# Antibody variants against an Andromedavirus tail assembly chaperone

The target was a tail assembly chaperone from Andromedavirus: MDYLIKKSTQEITVMGRKIQVKNLSHGEKGSAMSIAMKIDPMSRTSSIDAMLLVTAQTAASIVDWDLVGEDGKKLPISVETLNNVLSPQFVEELIEVVQEKTQSGITESEKKA

The starting antibody Fv, numbered sequentially along each chain, was: VH: QVQLVQSGAEVKKPGASVKVSCKASGYIDDHDFINWMRQAPGQGLEWMGWIYNLNSDTTYADKFQGRVTFTLDTSISTAYMELSRLRSDDTAVYYCARQAVTLPLGWVVDIWGQGTLVTVSS VL: DVVMTQSPLSLPVTLGQPASISCRSSQSVSLTPKLSFLHWYLQKPGQSPQLLIYEASNRASGVPDRFSGSGSGTDFTLKISRVEAEDVGVYYCMQIFQSPPTFGQGTKLEIK

Predicted starting complex, target first:
């Protein structure tokens, strides 16, 4: 059924932590764009925050993790956690690995061609 | 597989307007952008702005704000750029280009139209 | 606006010899050390620009492996290990990390 979303996940490792990730659906791509789009209501112009777009895409790609805060509770998978809770080094590596493993817009044949 | 095919060359007088079309011959994702660039003879590339395929939201470069308008006609997969109050220094080749916004390419202009020469002369 | 400065602007090269083009940005165009929103284009004579290298170091589909890109932050380099006649044209770097997107001035590669 090539017209259906394939529900497949893969495991990545970031600084020794195992994280489950997936490819984004059409709707999840749109939600990430909505987060990153800034519209000036006075001028009716728009702009895109590239850092926020990539962060939102990364958060949306994460299915599960076992990361916990100082209180021992599992951290929510969100842009807020990536921006304000996780270390910059962890977030940088997380973004890089997720981008590499979840190349949803490129097939293996497209990459080799 | 996607191609962007632009309308033909135009000759305009100063003060006129020009409207360049850019037709996609394949699938453009709702979340992709169509960018517009120009290149004056013997000069480099200059970004004019973009339009969001999903909802027609636009961003114009400051230099062109107030003179340029981007529109979409999704029924025929065509983007338009209209530049008004033309001057001789608007003589350039105008390009449309697709910007893909999907992982991992996230943020890349990857497909360009063939270009449309607009000549502004008295 | 982020200013992109290419060096050299004119690059005459003997066939079969290496070539190197520098692109420097006035501000960082990298999200992480490995993710730079810096792309390279080749505009062959009479043609529209075509994507050569994306995200600083990844070759676009169909681009020969004699082309390589490197760099991060504000300093980027495009290298051609052995220049061929078909490599003639103008090379542009482009940043799309900060709004508005901006291009370098172009580097015209010619065969001596």
């Amino acid at each position: 059924m090539d017209y259906l979303i394939k529900k497949s996940t893969q495991e990545i490792t970031v600084m020794g932590r195992k994280i489950q990730v997936k490819n984004l659906s059409h709707g999840e791509k749109g939600s990430a764009m909505s987060i990153a789009m800034k519209i000036d209501p006075m001028s009716r112009t728009s702009s895109i925050d590239a850092m926020l777009l990539v962060t939102a895409q990364t958060a949306a790609s994460i299915v599960d993790w076992d990361l916990v805060g100082e209180d021992g509770k599992k951290l929510p998978i969100s842009v807020e956690t990536l921006n304000n809770v996780l270390s910059p080094q962890f977030v940088e590596e997380l973004i890089e690995v997720v981008q590499e493993k979840t190349q949803s817009g490129i097939t293996e044949s497209e990459k080799k061609a | 597989q996607v191609q962007l095919v632009q309308s033909g060359a135009e000759v305009k007088k100063p003060g006129a307007s020009v409207k360049v079309s850019c037709k996609a011959s394949g699938y453009i994702d709702d979340h992709d952008f169509i960018n517009w660039m120009r290149q004056a003879p013997g000069q480099g590339l200059e970004w004019m702005g973009w339009i969001y395929n999903l909802n027609s939201d636009t961003t114009y470069a400051d230099k062109f704000q107030g003179r340029v308008t981007f529109t979409l006609d999704t029924s025929i997969s065509t983007a338009y750029m209209e530049l008004s109050r033309l001057r001789s220094d608007d003589t350039a080749v105008y390009y449309c280009a697709r910007q893909a916004v999907t992982l991992p390419l996230g943020w890349v202009v990857d497909i360009w139209g063939q270009g449309t020469l607009v000549t502004v002369s008295s | 606006d982020v200013v992109m400065t290419q060096s050299p602007l004119s690059l005459p090269v003997t066939l079969g010899q290496p070539a190197s083009i520098s692109c420097r940005s006035s501000q960082s165009v990298s999200l992480t050390p490995k993710l730079s929103f810096l792309h390279w284009y080749l505009q062959k004579p009479g043609q529209s620009p075509q994507l050569l290298i994306y995200e600083a170091s990844n070759r676009a589909s169909g681009v020969p492996d004699r082309f390589s890109g490197s760099g991060s932050g504000t300093d980027f380099t495009l290298k051609i290990s052995r220049v061929e006649a078909e490599d003639v044209g103008v090379y542009y770097c482009m940043q799309i990390f900060q709004s508005p997107p901006t291009f370098g001035q172009g580097t015209k590669l010619e065969i001596k």

Every structure and effect here was computed, not measured, with a structure prediction model scoring each interface.

## The first heavy loop

Trial 1, heavy F33P, ranked worse than the start, which remained the template, or running best. The phenylalanine had rested against target M33 and I48. Proline probably could not cover that hydrophobic patch and may have distorted the backbone, but the variant's pose was too uncertain to tell.

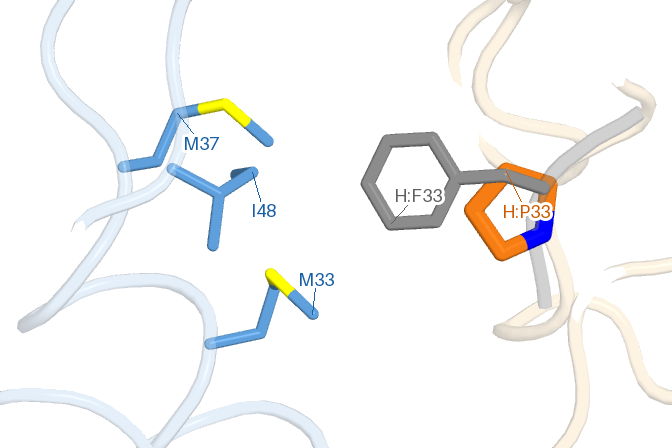
Heavy F33P laid onto the earlier pose, with the old side chain gray, the new one orange, and target M33, M37 and I48 blue. Throughout, dashed lines are the polar contacts of just the one model drawn; the discussion ignores those that don't recur across predictions.

In trial 2, heavy H31L left predicted binding essentially unchanged and was not kept. Histidine had hydrogen-bonded to the backbone of target H26 and G30, whereas leucine simply lay against target H26, K29 and G30. Packing apparently served about as well as those bonds.

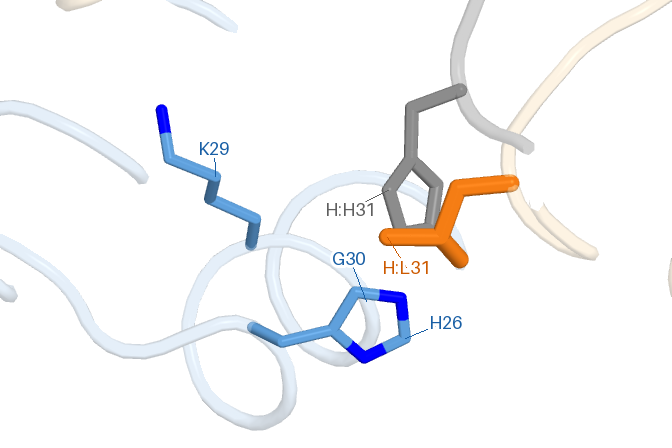
Heavy H31L beside target H26, K29 and G30.

## The third heavy loop and the first light loop

Trial 3 combined heavy V101F, L103Q and P104G, which were predicted to be tolerated but did not displace the template. Heavy F101 packed against target K29, M33 and L53, where valine had hardly reached the surface. Heavy Q103 stayed on target L24, while the glycine traded proline's packing for a backbone hydrogen bond to target Q99. Gains and losses may have cancelled.

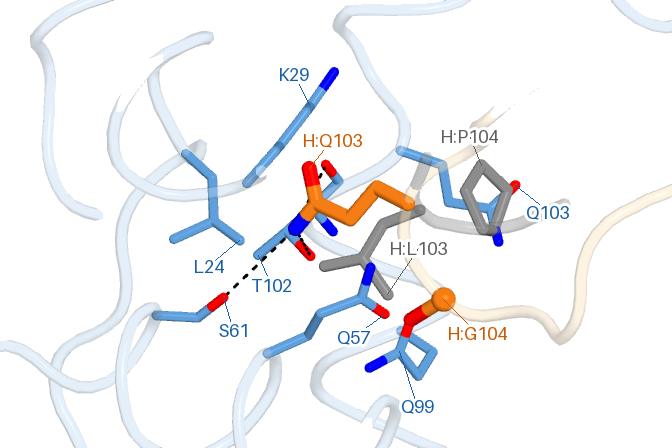
Heavy L103Q and P104G near target L24, Q99 and Q103.

Trial 4 joined heavy V101F and L103Q with light L31V, and computed binding went up. In a shifted pose, heavy F101 met target K29, M33, L53 and Q57. Heavy Q103 hydrogen-bonded to target S61 and, backbone to backbone, to target S104. Light V31 retained leucine's contacts with target M51, V54 and I95. The ring plausibly filled space that valine had left open, though no swap could be credited alone. All three entered the template.

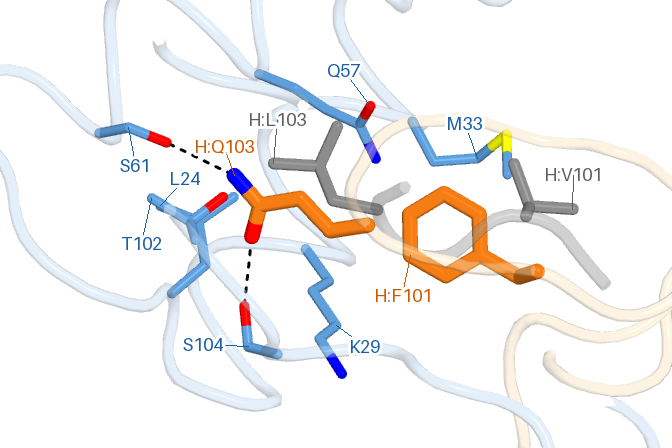
Heavy L103Q and V101F among target L24, K29, M33, Q57, S61 and S104.

Light T32Y reduced predicted binding in trial 5. Threonine had hydrogen-bonded to target E96. Tyrosine still touched target E92 and I95, but that bond disappeared, as did the one from the light K34 backbone to target E96. A small hydroxyl side chain seemed better suited to holding the loop near this carboxylate.

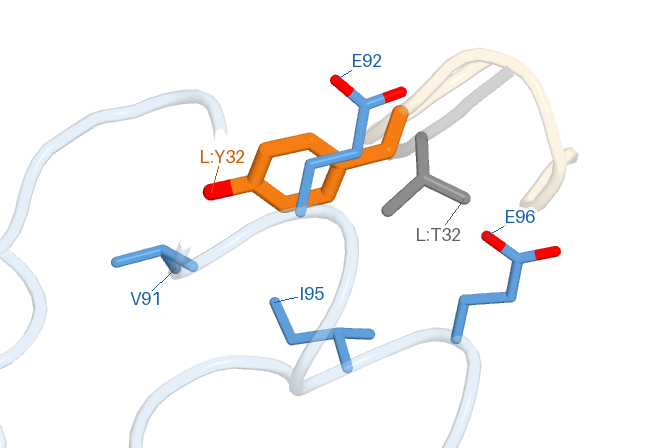
Light T32Y with target V91, E92, I95 and E96.

With light F37Y, trial 6 ranked about the same, and the template kept phenylalanine. Either ring sat against target A50 and V54, nonpolar side chains that offer an added hydroxyl no partner.

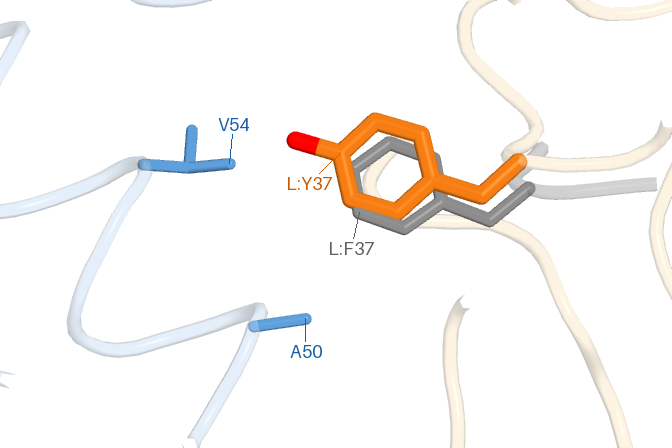
Light F37Y next to target A50 and V54.

Trial 7, heavy W107L, was predicted to be advantageous and became the template. Tryptophan had contacted target M33, I48 and L53; leucine touched target I48, A50 and L53. The smaller hydrophobic side chain may have fitted more easily. The contacts alone did not explain the gain, especially as heavy Q103 lost its bond to target S61.

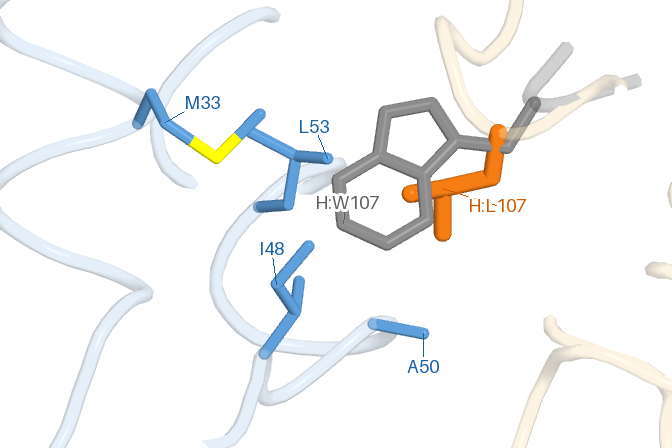
Heavy W107L with target M33, I48, A50 and L53.

## The tip of the third heavy loop

Predicted binding was about unchanged by heavy H31F, T102S and Q103G in trial 8, and none was carried forward. Heavy F31 still lay on target H26 and G30. Threonine had only grazed the target and glutamine had touched target L24 and S104, while their replacements made no lasting contact. A new hydrogen bond from heavy D29 to target H26 may have compensated.

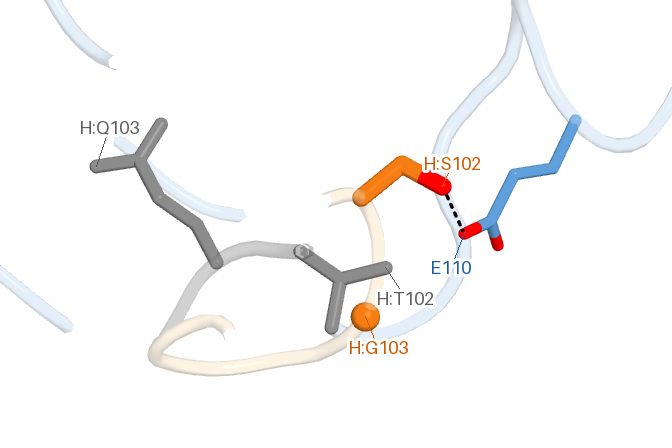
Heavy Q103G and T102S with target E110, the old binder laid onto the new pose.

Trial 9 made heavy P104G alone, and predicted binding improved greatly. Proline had leaned on target Q99; now the pose shifted and the glycine backbone hydrogen-bonded to target K29. Heavy F101 regained target Q57, and heavy L105 reached target V54. Glycine permits backbone angles that proline forbids, which may have let the loop settle. This became the template. The same swap had been part of a neutral combination in trial 3, so its value probably depended on the surrounding residues.

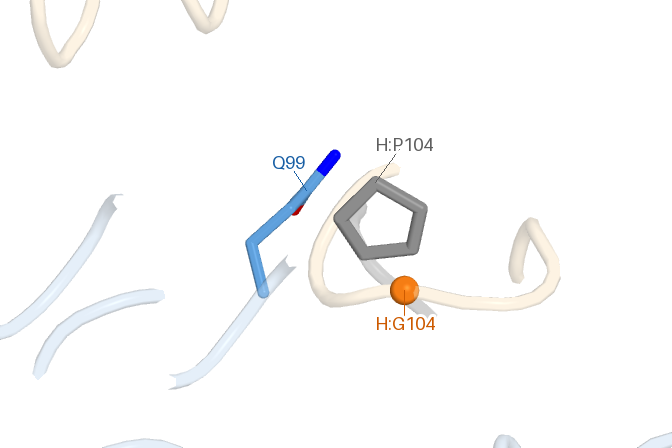
Heavy P104G beside target Q99.

## The light chain at target V54, E96 and Q99

In trial 10, light K34F, L35N and F37H sent computed binding sharply down. Light F34 and N35 hydrogen-bonded to target Q99, but the backbone bond to target E96 was gone, and light H37 only brushed target A50 and V54. Heavy G104 also lost its backbone bond to target K29, and heavy L105 its bonds to target Q57 and Q99. The more polar residues may have suited the nonpolar patch poorly, or the light loop may have competed for target Q99.

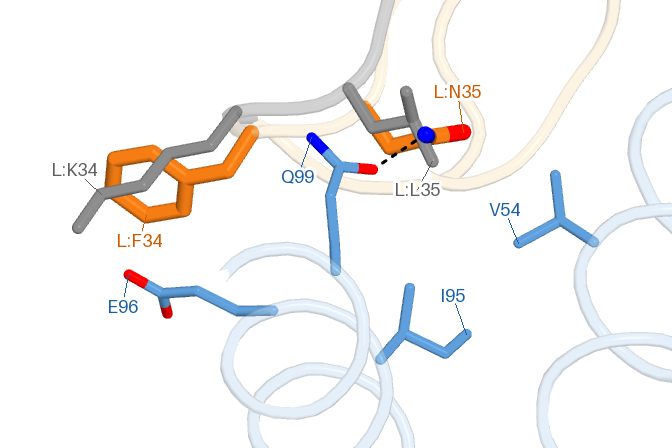
Light L35N and K34F with target V54, I95, E96 and Q99.

## Around heavy positions 101 and 102

Heavy T102L, in trial 11, ranked worse. Threonine had scarcely met target K29 and I106, whereas leucine packed against target H26 and I106. However, the pose moved, taking heavy F101 off target L53 and Q57 and heavy Y52 off target M33. The added contact seemingly came at the cost of more useful ones.

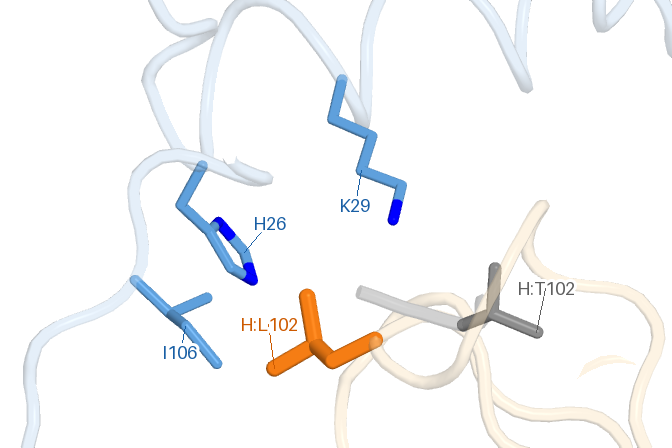
Heavy T102L with target H26, K29 and I106, the old binder laid onto the new pose.

Trial 12 brought heavy F33L, T102S and Q103P, together predicted to be damaging. Heavy L33 kept target I48 but no longer reached target M33 or M37. Serine only skimmed target K29, and proline gave up glutamine's packing against target S104 and E108. Heavy F101 again left target L53 and Q57 in a shifted pose. Any of these losses could have contributed.

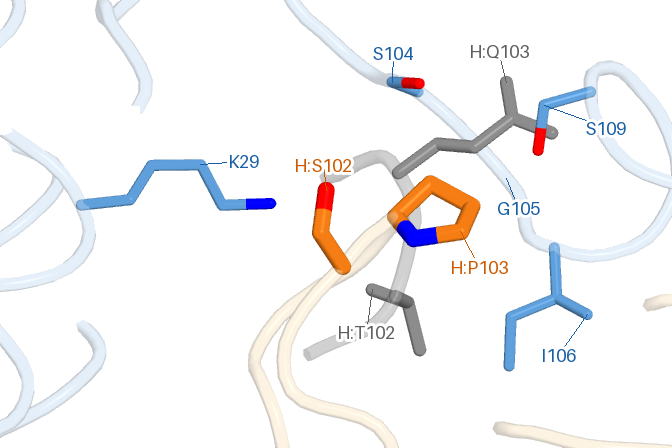
Heavy Q103P and T102S near target K29, S104 and I106, the old binder laid onto the new pose.

Heavy Y27K, F101L and G104H reduced predicted binding in trial 13. Lysine lost tyrosine's faint touch on target H26. Heavy L101 lay on target H26 and K29, away from the patch at target M33 and L53. Heavy H104 bonded to target Q99 in place of glycine's bond to target K29, and heavy L105 lost its hold on target Q57. Losing the ring, the glycine or both may have unseated the loop.

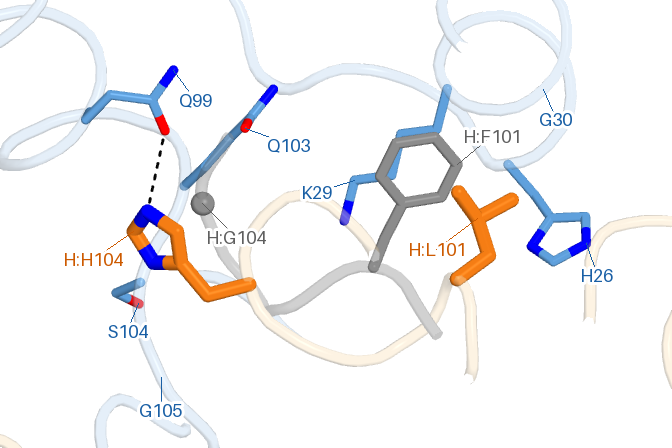
Heavy F101L and G104H near target H26, K29 and Q99, the old binder laid onto the new pose.

Trial 14, heavy F101Y, ranked far worse. Phenylalanine had contacted target K29, M33, L53 and Q57, but tyrosine retained only K29. The pose shifted, and heavy G104 lost its backbone bond. This snug, largely nonpolar site probably could not accommodate a hydroxyl, although the same addition had been tolerated at light position 37.

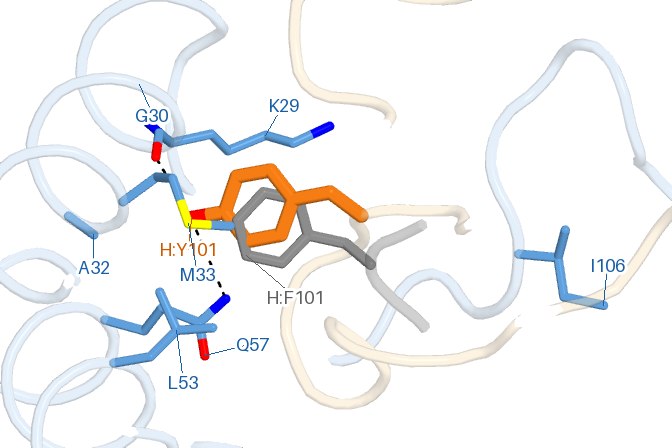
Heavy F101Y among target K29, M33, L53 and Q57.

With heavy T102S alone in trial 15, computed binding went down. Neither residue made much contact, yet the pose shifted, heavy F101 left target L53 and Q57, and heavy L105 left target V54. Threonine's branched side chain may have braced the loop. Serine had been tolerated among the swaps of trial 8, perhaps because heavy P104 was then still shaping it.

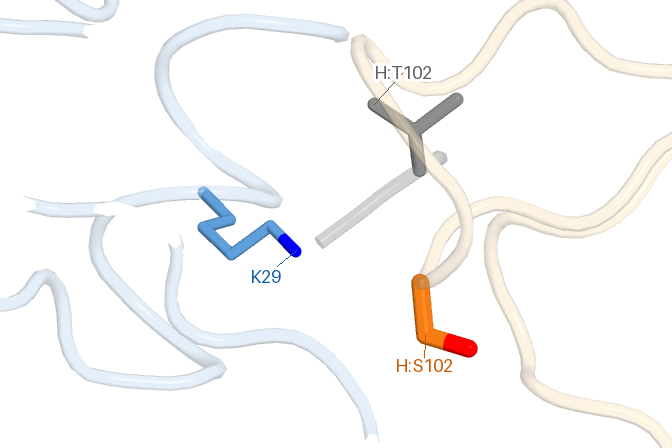
Heavy T102S beside target K29, the old binder laid onto the new pose.

Trial 16 combined heavy H31Y, T102S and Q103P, and ranked worse. Tyrosine preserved the contacts with target H26 and G30, serine grazed target K29, and proline had no stable partner. Heavy F101 slipped from target L53 and Q57, as it had with T102S alone, so that swap may have been enough to explain the drop.

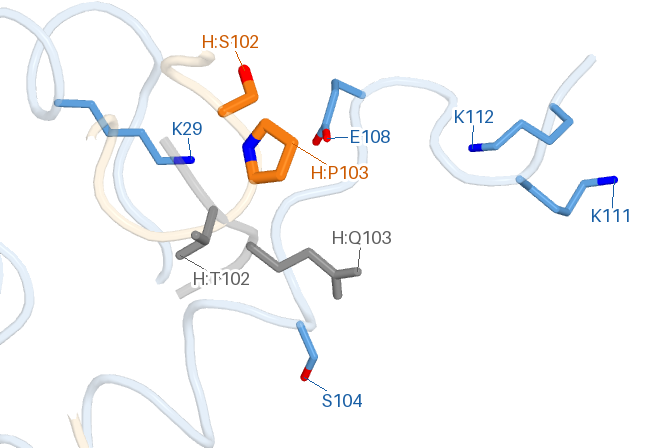
Heavy Q103P and T102S near target K29, S104 and E108.

## The whole interface

The best design was the template from trial 9, which ranked far better than the start. It carried heavy V101F, L103Q, P104G and W107L, plus light L31V.

Its sequence was: VH: QVQLVQSGAEVKKPGASVKVSCKASGYIDDHDFINWMRQAPGQGLEWMGWIYNLNSDTTYADKFQGRVTFTLDTSISTAYMELSRLRSDDTAVYYCARQAFTQGLGLVVDIWGQGTLVTVSS VL: DVVMTQSPLSLPVTLGQPASISCRSSQSVSVTPKLSFLHWYLQKPGQSPQLLIYEASNRASGVPDRFSGSGSGTDFTLKISRVEAEDVGVYYCMQIFQSPPTFGQGTKLEIK

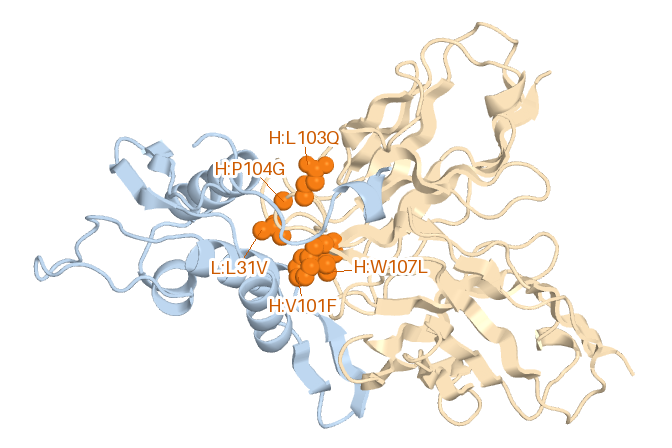
The final complex, with the target pale blue, the binder pale orange, and side chains that differ from the start as orange spheres.

The predictions favored hydrophobic cover for target M33, M37, I48 and L53, shared among heavy F33, W50, Y52, F101 and L107. Phenylalanine suited heavy 101, and leucine was preferred to tryptophan at heavy 107. Threonine at heavy 102 and glycine at heavy 104 appeared to shape the loop, seating heavy F101 while heavy L105 packed against target V54 and made backbone bonds to target Q57 and Q99.

On the light chain, they favored nonpolar V31, L35 and F37 around target V54, and a small hydrogen-bonding residue at light 32 facing target E96. There was some latitude at heavy 31, and light 37 accepted tyrosine.

The predictions argued against proline at heavy 33, tyrosine at heavy 101 or light 32, serine or leucine at heavy 102 in the final loop, and light K34F, L35N and F37H together. Above all, variants that drew heavy F101 away from target L53 and Q57 together repeatedly ranked worse, even when they added contacts elsewhere.